Biochemist: The target is a gamma-glutamylcyclotransferase family protein from Pigmentiphaga: MPHVFVYGTLRRGEINDLERMAHRLGLPAPEHLGPACVAGRLVDFGDWPGLIDQPGSALRVRGEVYAVDDALLAAMDQVEEYDPDGDSLFVRREIDLQVAGRVLRCHYYPIEPRLMGTAAPIDHDDWIAYRQARAAARVRVSGTRP

The starting antibody Fv, numbered sequentially along its heavy (H:) and light (L:) chains, is: VH: QVQLQESGPGLVKPSETLSLTCTVSGFNILLAHWHWVRQAPGKGLEWLGVIYHDGSTGYNTPFTSRLTISVDTSKNQFSLKLSSVTAADTAVYYCAREAHTYFAHWGQGTLVTVSS VL: EIVLTQSPDFQSVTPKEKVTITCRASQSIGTNLHWYQQKPDQSPKLLIKHKSFLQSGIPSRFSGSGSGTDFTLTINSLEAEDAATYYCQQAKNGRYTFGQGTKLEIK

This is the structural model for those sequences.
């Protein structure tokens, strides 16, 4: 059963939440295995993040690992617009991650390397926390009441 | 290969409801967000609204009282209903698939004329 | 609402020339600016996504740049088939808007 690391919109409670996706597709629910980190950094594409790999870096990207069946992994490829011929914003790669006291080989979706200079860096290791803080700051700056 | 095809009546009378359907092939409708965009003759593109994969919708402000977008997952289709039409609603109507905020695939467009 | 203003509205151009089209947003949209080409009686076609990433199958003479509020589409060595109307589009906060369009005609 494939393992996947998710750091952005596929995380629990986000717009492409894997558990909700599996339910809509009539597929087996993914199994949440626990938190993990990838050496690298986040970039801000507005409504969704990108991950830039930086092996050996002290910088970390927080995420979560799931066990998913092959059909759900194929659906994730469609959501990320992954094209194995290299014409996609995101590419699917593999990485070994420490999860719940063991090492798992995980699929994940870093951004296409040609995009590395096109988006603003996020000074945060967690997309969800960043998005929530950004939303709260926007309300405060606007000064308007609902 | 992903393909979108609009269908529906090409002529609608004023005050009636414009109804269109977009048939999607080569992509599971539950995996994307789906849009309607229109273009009045000789004019630019105007975004109408979106239906998200969870069934929620977002409508452009001028259309919030008249527009309904819905999905039929069993047919892999989504639909537009625009009530109380006038001649100002005469346009080519496009359906489109959103990927990462851009419109990756478009239907061929269908002209709807509002006339008595 | 975020307004996208393109410049110019219309330009008559000569083949082989470099053509620049601009798109200005009324507030910052980061890098979430996309470009489309529309030929007469055809659907729009995605050219460039996220300011500068070429869509598969688009000739390399097309390029994009910019950030924040100011964006540019460049056609380097224009060809006759590039006669079309060009639109920019943004999607900040789940609200989608298009620029008014830039029509290019070949002399």

Structural biologist: All structures and binding changes here are computed predictions, not experimental observations.

Biochemist: The first round changes G to R at position L:94. What happens?

Structural biologist: The glycine only grazes the target's D47. The variant outperforms the start in silico and is kept. Arginine brushes target residues I15 and D47. Its charge may suit the aspartate, but such faint contacts explain little.

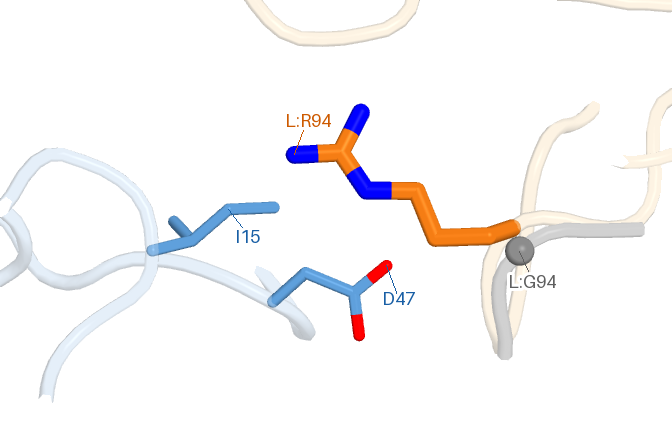
G to R at position L:94 beside I15 and D47, with the old side chain gray, the new one orange and target residues blue. These views use one predicted model apiece and draw its polar contacts as dashes; the text goes by what most predictions agree on, which may be fewer bonds.

Biochemist: What about F to V at position H:27, H to N at H:100, T to S at L:31 and F to M at L:53?

Structural biologist: On the target, H:F27 touches Q78, L:T31 touches T118, and L:F53 covers L89, R114 and L115. H:H100 sits among W48, E80, E81, L89 and F90, hydrogen-bonding to E80's backbone. This set underperforms the best design so far by a wide margin in silico. No reliable pose emerges, perhaps because four contact residues lose bulk together.

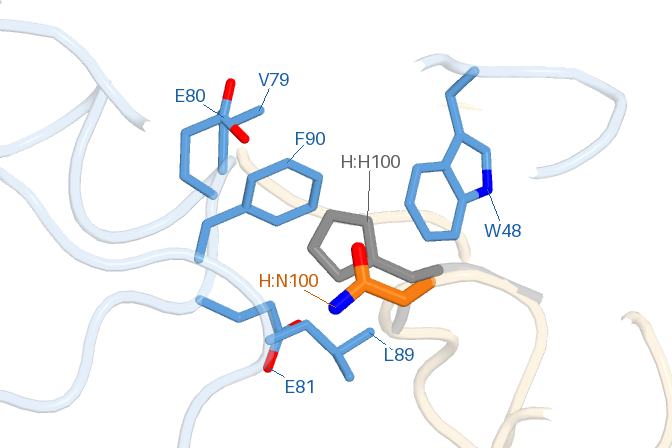
H to N at position H:100, overlaid on the earlier pose near target W48, E80 and F90.

Biochemist: And H to N at position H:53, H to F at H:100 and T to H at H:101?

Structural biologist: H:H53 hydrogen-bonds to target I15, N16 and R24, H:H100 occupies the W48 pocket, and H:T101 skims W48. The trio outperforms in silico and carries forward. H:N53 bonds to N16 and, through its backbone, R24. H:F100 keeps histidine's neighbours without the E80 bond, while H:H101 bonds to D47 and lies against W48. Elsewhere, H:N28 gains L25 and L:N32 loses a bond to F45. A greasier ring and the D47 bond plausibly help, though no change is isolated.

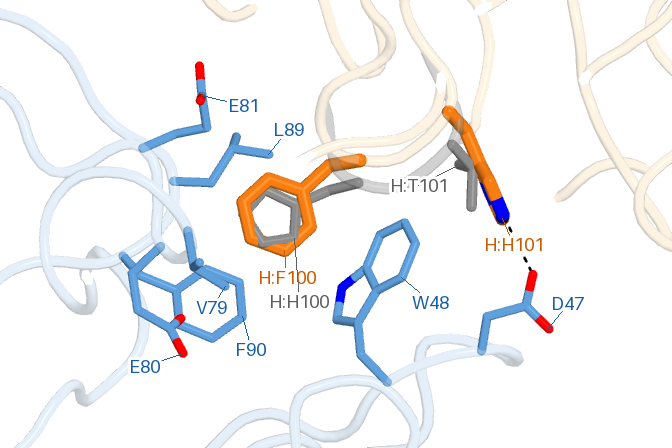
H to F at position H:100 and T to H at H:101, with target D47, W48, L89 and F90.

Biochemist: How does S to G at position L:52 fare?

Structural biologist: Serine hardly reaches target R114. In silico, the variant underperforms badly, with no dependable pose. That contact doesn't explain it; glycine may loosen the loop carrying L:H50 and L:F53.

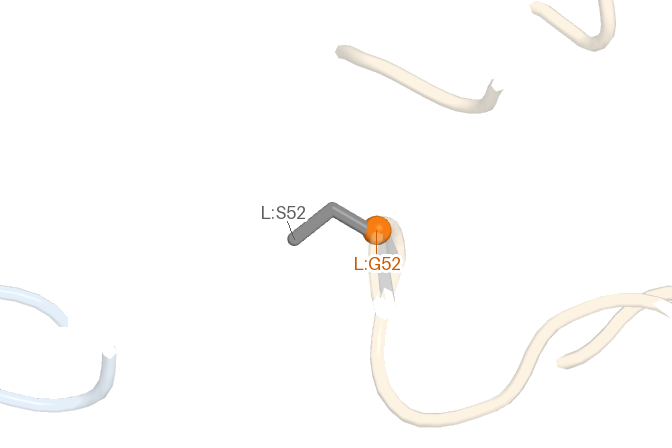
S to G at position L:52, overlaid on the earlier pose.

Biochemist: Next come H to F at position H:33, G to N at H:58, N to D at L:93 and Y to W at L:96.

Structural biologist: Only H:H33 has a steady target partner, I15. Together they outperform the best design so far in silico, so all four stay. H:F33 still meets I15, L:D93 grazes R138, and the other two make no lasting contact. Elsewhere, H:N53 bonds to I15's backbone, H:D54 rests against I15, and H:Y102 bonds to E81. The benefit may be indirect, through better-seated loops.

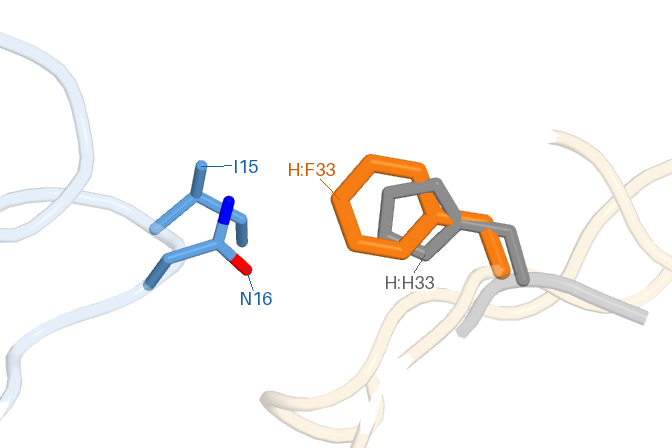
H to F at position H:33, with target I15 and N16.

Biochemist: What does F to V at position H:100 do?

Structural biologist: The ring contacts target W48, E80, E81, L89 and F90. Valine underperforms heavily in silico. Of those five it keeps only W48 and L89, and H:N53 and H:D54 lose their I15 contacts. It is probably too short to span the pocket.

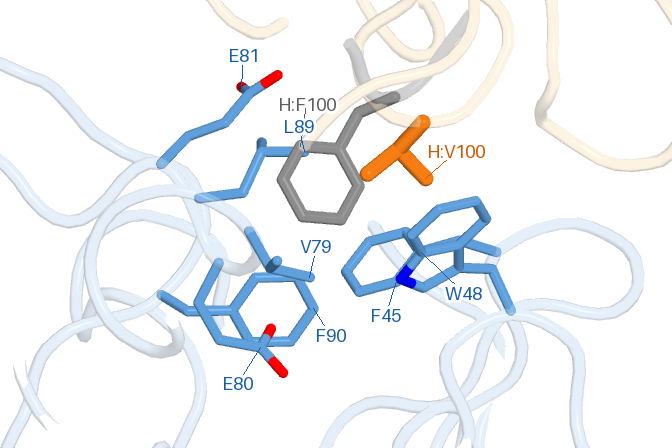
F to V at position H:100, with target W48, E80, E81, L89 and F90.

Biochemist: And Y to K at position H:102?

Structural biologist: Tyrosine hydrogen-bonds to target E81. In silico, lysine greatly underperforms it. H:K102 forms a salt bridge with E81, but H:R97 loses its own, and L:F53 leaves L89. The two cations may compete for one carboxylate, so the new bridge merely replaces an existing one.

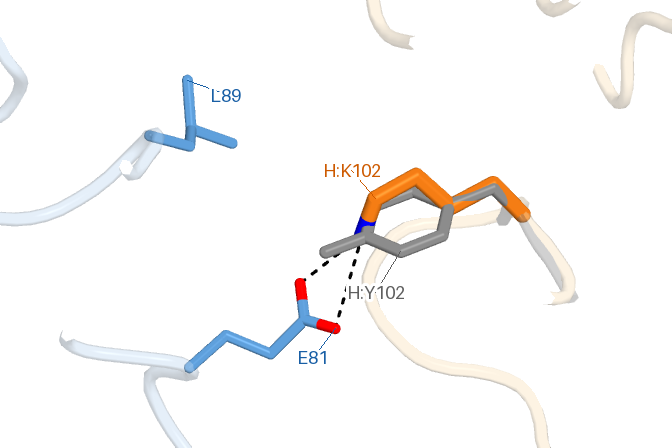
Y to K at position H:102, with target E81 and L89.

Biochemist: What comes of D to L at position H:54, H to M at H:101 and D to E at L:93?

Structural biologist: H:D54 touches target I15, H:H101 engages D47 and W48, and L:D93 brushes R138. This round underperforms sharply in silico. The pose shifts: leucine reaches N16, D17, R20 and R24, methionine lies along F45 through W48 without the D47 bond, and glutamate still just brushes R138. H:F27 loses Q78 and H:N28 loses L25, suggesting that the new packing comes at the expense of the old fit.

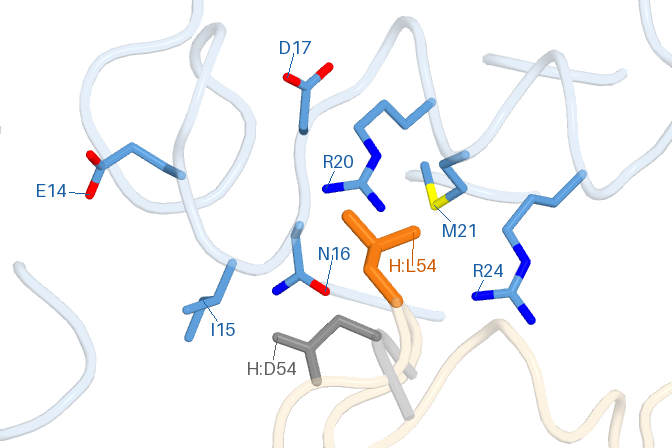
D to L at position H:54, with target N16, D17, R20 and R24.

Biochemist: How about R to K at position H:97, F to K at H:100, T to L at L:31 and F to N at L:53?

Structural biologist: H:R97 pairs with target E81, H:F100 fills the pocket, L:T31 touches T118, and L:F53 covers D87 through L89, E112, R114 and L115. The combination underperforms in silico. H:K97 retains the bridge, H:K100 meets W48 and F90 while pairing with E80, and L:L31 finds F45 and A119. L:N53 scarcely reaches L89 and L115. Lost aromatic packing is a likely cost, perhaps cushioned by lysine's reach and charge.

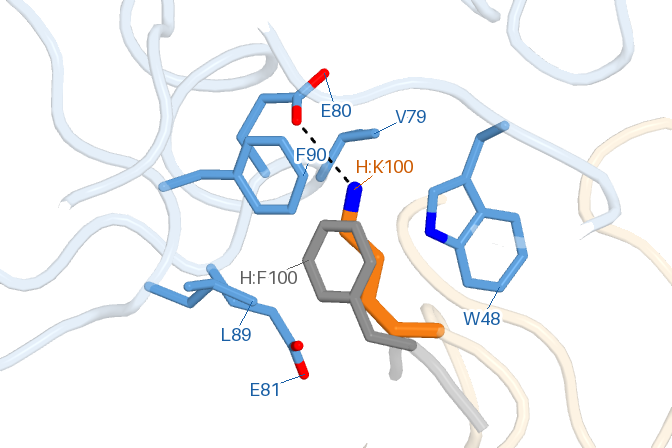
F to K at position H:100, with target W48, E80 and F90.

Biochemist: Then F to I at position H:27, N to R at H:53 and F to L at H:100?

Structural biologist: The originals contact target Q78, the I15, N16 and R24 patch, and the W48 pocket, respectively. In silico this design underperforms severely and cannot be placed reliably. Arginine could be repelled by R24, and the aliphatic replacements may fit less well than rings.

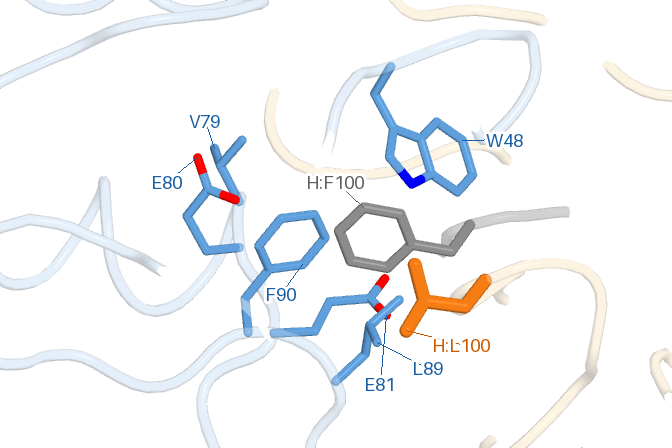
F to L at position H:100, with target W48, L89 and F90.

Biochemist: What about N to D at position H:53, R to Y at H:97, A to N at H:99 and Y to R at H:102?

Structural biologist: H:N53 bonds to target I15, N16 and R24, and the other three all meet E81. The variant underperforms by a large margin in silico. In a shifted pose, H:D53 pairs with R24, H:Y97 and H:N99 hydrogen-bond to E81, H:N99 also bonds to V79's backbone, and H:R102 lies against W48. These gains apparently cannot repay losses that include the E81 salt bridge and several I15 contacts.

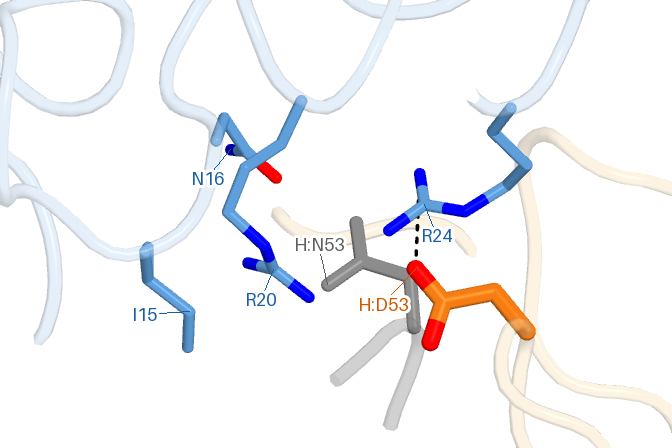
N to D at position H:53, with target I15, N16 and R24.

Biochemist: And F to V at position H:33, R to F at H:97 and R to Y at L:94?

Structural biologist: H:F33 touches target I15, H:R97 bridges to E81, and L:R94 now rests against D47. These changes underperform drastically in silico, leaving no trustworthy pose. Removing two positive charges beside acidic residues may contribute.

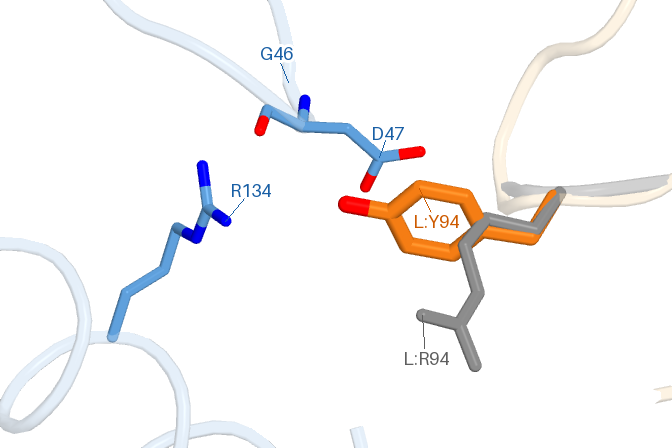
R to Y at position L:94, overlaid on the earlier pose near target G46, D47 and R134.

Biochemist: Take F to T at position H:27, R to H at H:97, F to W at H:100 and H to W at H:101.

Structural biologist: Their target partners are Q78, E81, the W48 pocket, and D47 with W48, respectively. In silico, the set greatly underperforms the best design so far. Its pose is uncertain, so I can only suggest that adjacent tryptophans crowd the site and that mostly neutral histidine replaces arginine poorly.

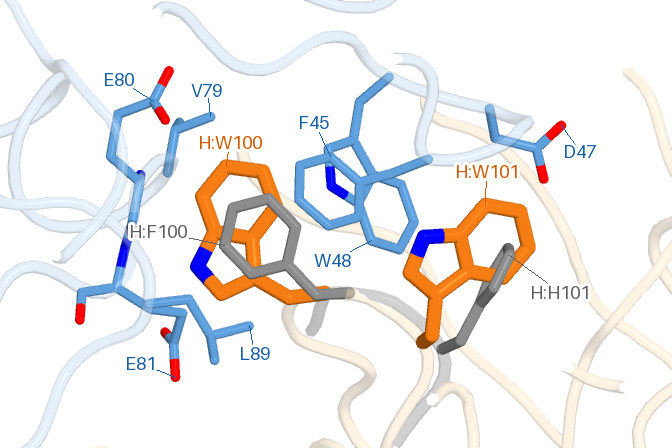
F to W at position H:100 and H to W at H:101, overlaid on the earlier pose near target D47, W48 and E81.

Biochemist: What follows from N to F at position H:28, L to K at H:31 and H to D at L:50?

Structural biologist: H:N28 touches target L25, H:L31 nestles among M21, L25, A75, Q78 and V79, and L:H50 meets W48 and L89. The result underperforms heavily in silico, without a credible pose. Putting charges against two largely nonpolar patches is a plausible cause, since burying a charge strips away its water.

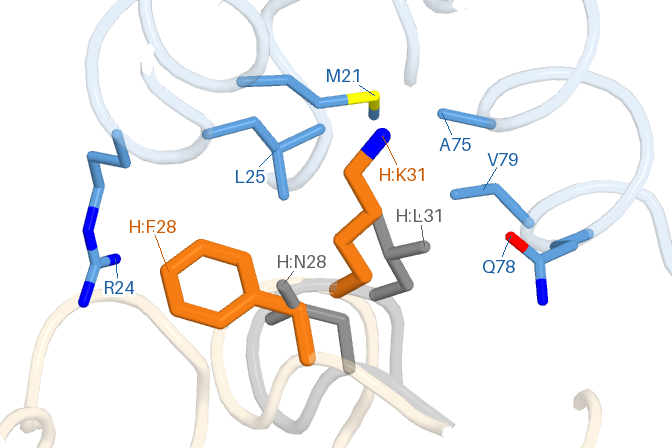
L to K at position H:31 and N to F at H:28, overlaid on the earlier pose near target M21, L25 and V79.

Biochemist: And F to H at position H:33, N to H at H:53, N to G at H:58 and R to G at L:94?

Structural biologist: H:F33 and H:N53 hold the target's I15 patch, H:N58 has no steady partner, and L:R94 touches D47. Restoring these starting residues underperforms sharply in silico. Both histidines touch I15, H:H53 bonds to N16 and R24, and the glycines graze G143 and V141. However, H:N28, H:D54 and H:Y102 lose their contacts, so the replaced residues may collectively support other parts of the interface.

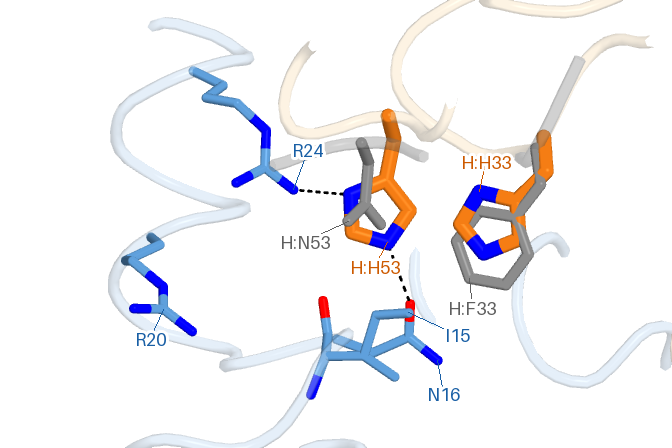
N to H at position H:53 and F to H at H:33, with target I15, N16 and R24.

Biochemist: Which design is best overall?

Structural biologist: The one combining rounds one, three and five, which far outperforms the start in silico and has a confidently predicted interface: VH: QVQLQESGPGLVKPSETLSLTCTVSGFNILLAFWHWVRQAPGKGLEWLGVIYNDGSTNYNTPFTSRLTISVDTSKNQFSLKLSSVTAADTAVYYCAREAFHYFAHWGQGTLVTVSS VL: EIVLTQSPDFQSVTPKEKVTITCRASQSIGTNLHWYQQKPDQSPKLLIKHKSFLQSGIPSRFSGSGSGTDFTLTINSLEAEDAATYYCQQAKDRRWTFGQGTKLEIK

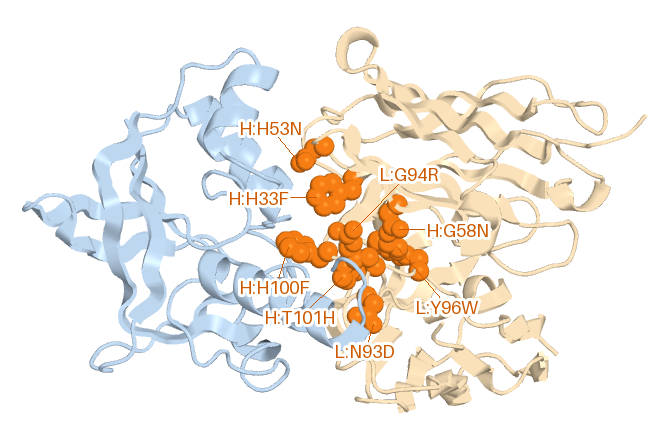
The whole final complex, with the target pale blue, the binder pale orange and side chains that differ from the start as orange spheres.

Biochemist: So what does this target want from a binder?

Structural biologist: The predictions favor phenylalanine at H:100, spanning the target's W48 pocket, and tyrosine at H:102, sharing E81 with H:R97. They also favor arginine at L:94 beside D47, and serine over glycine at L:52. Single changes support those four choices.

Grouped changes more tentatively support that arginine at H:97, a hydrogen-bonding histidine at H:101, a small neutral amide at H:53, leucine at H:31 against the nonpolar helical patch, and aromatic rings at H:27, H:33 and L:53. The predictions disfavor a short side chain at H:100, a second cation at E81 and, less certainly, charges at H:31 or L:50. New contacts tend not to improve predicted binding when they displace the existing ones.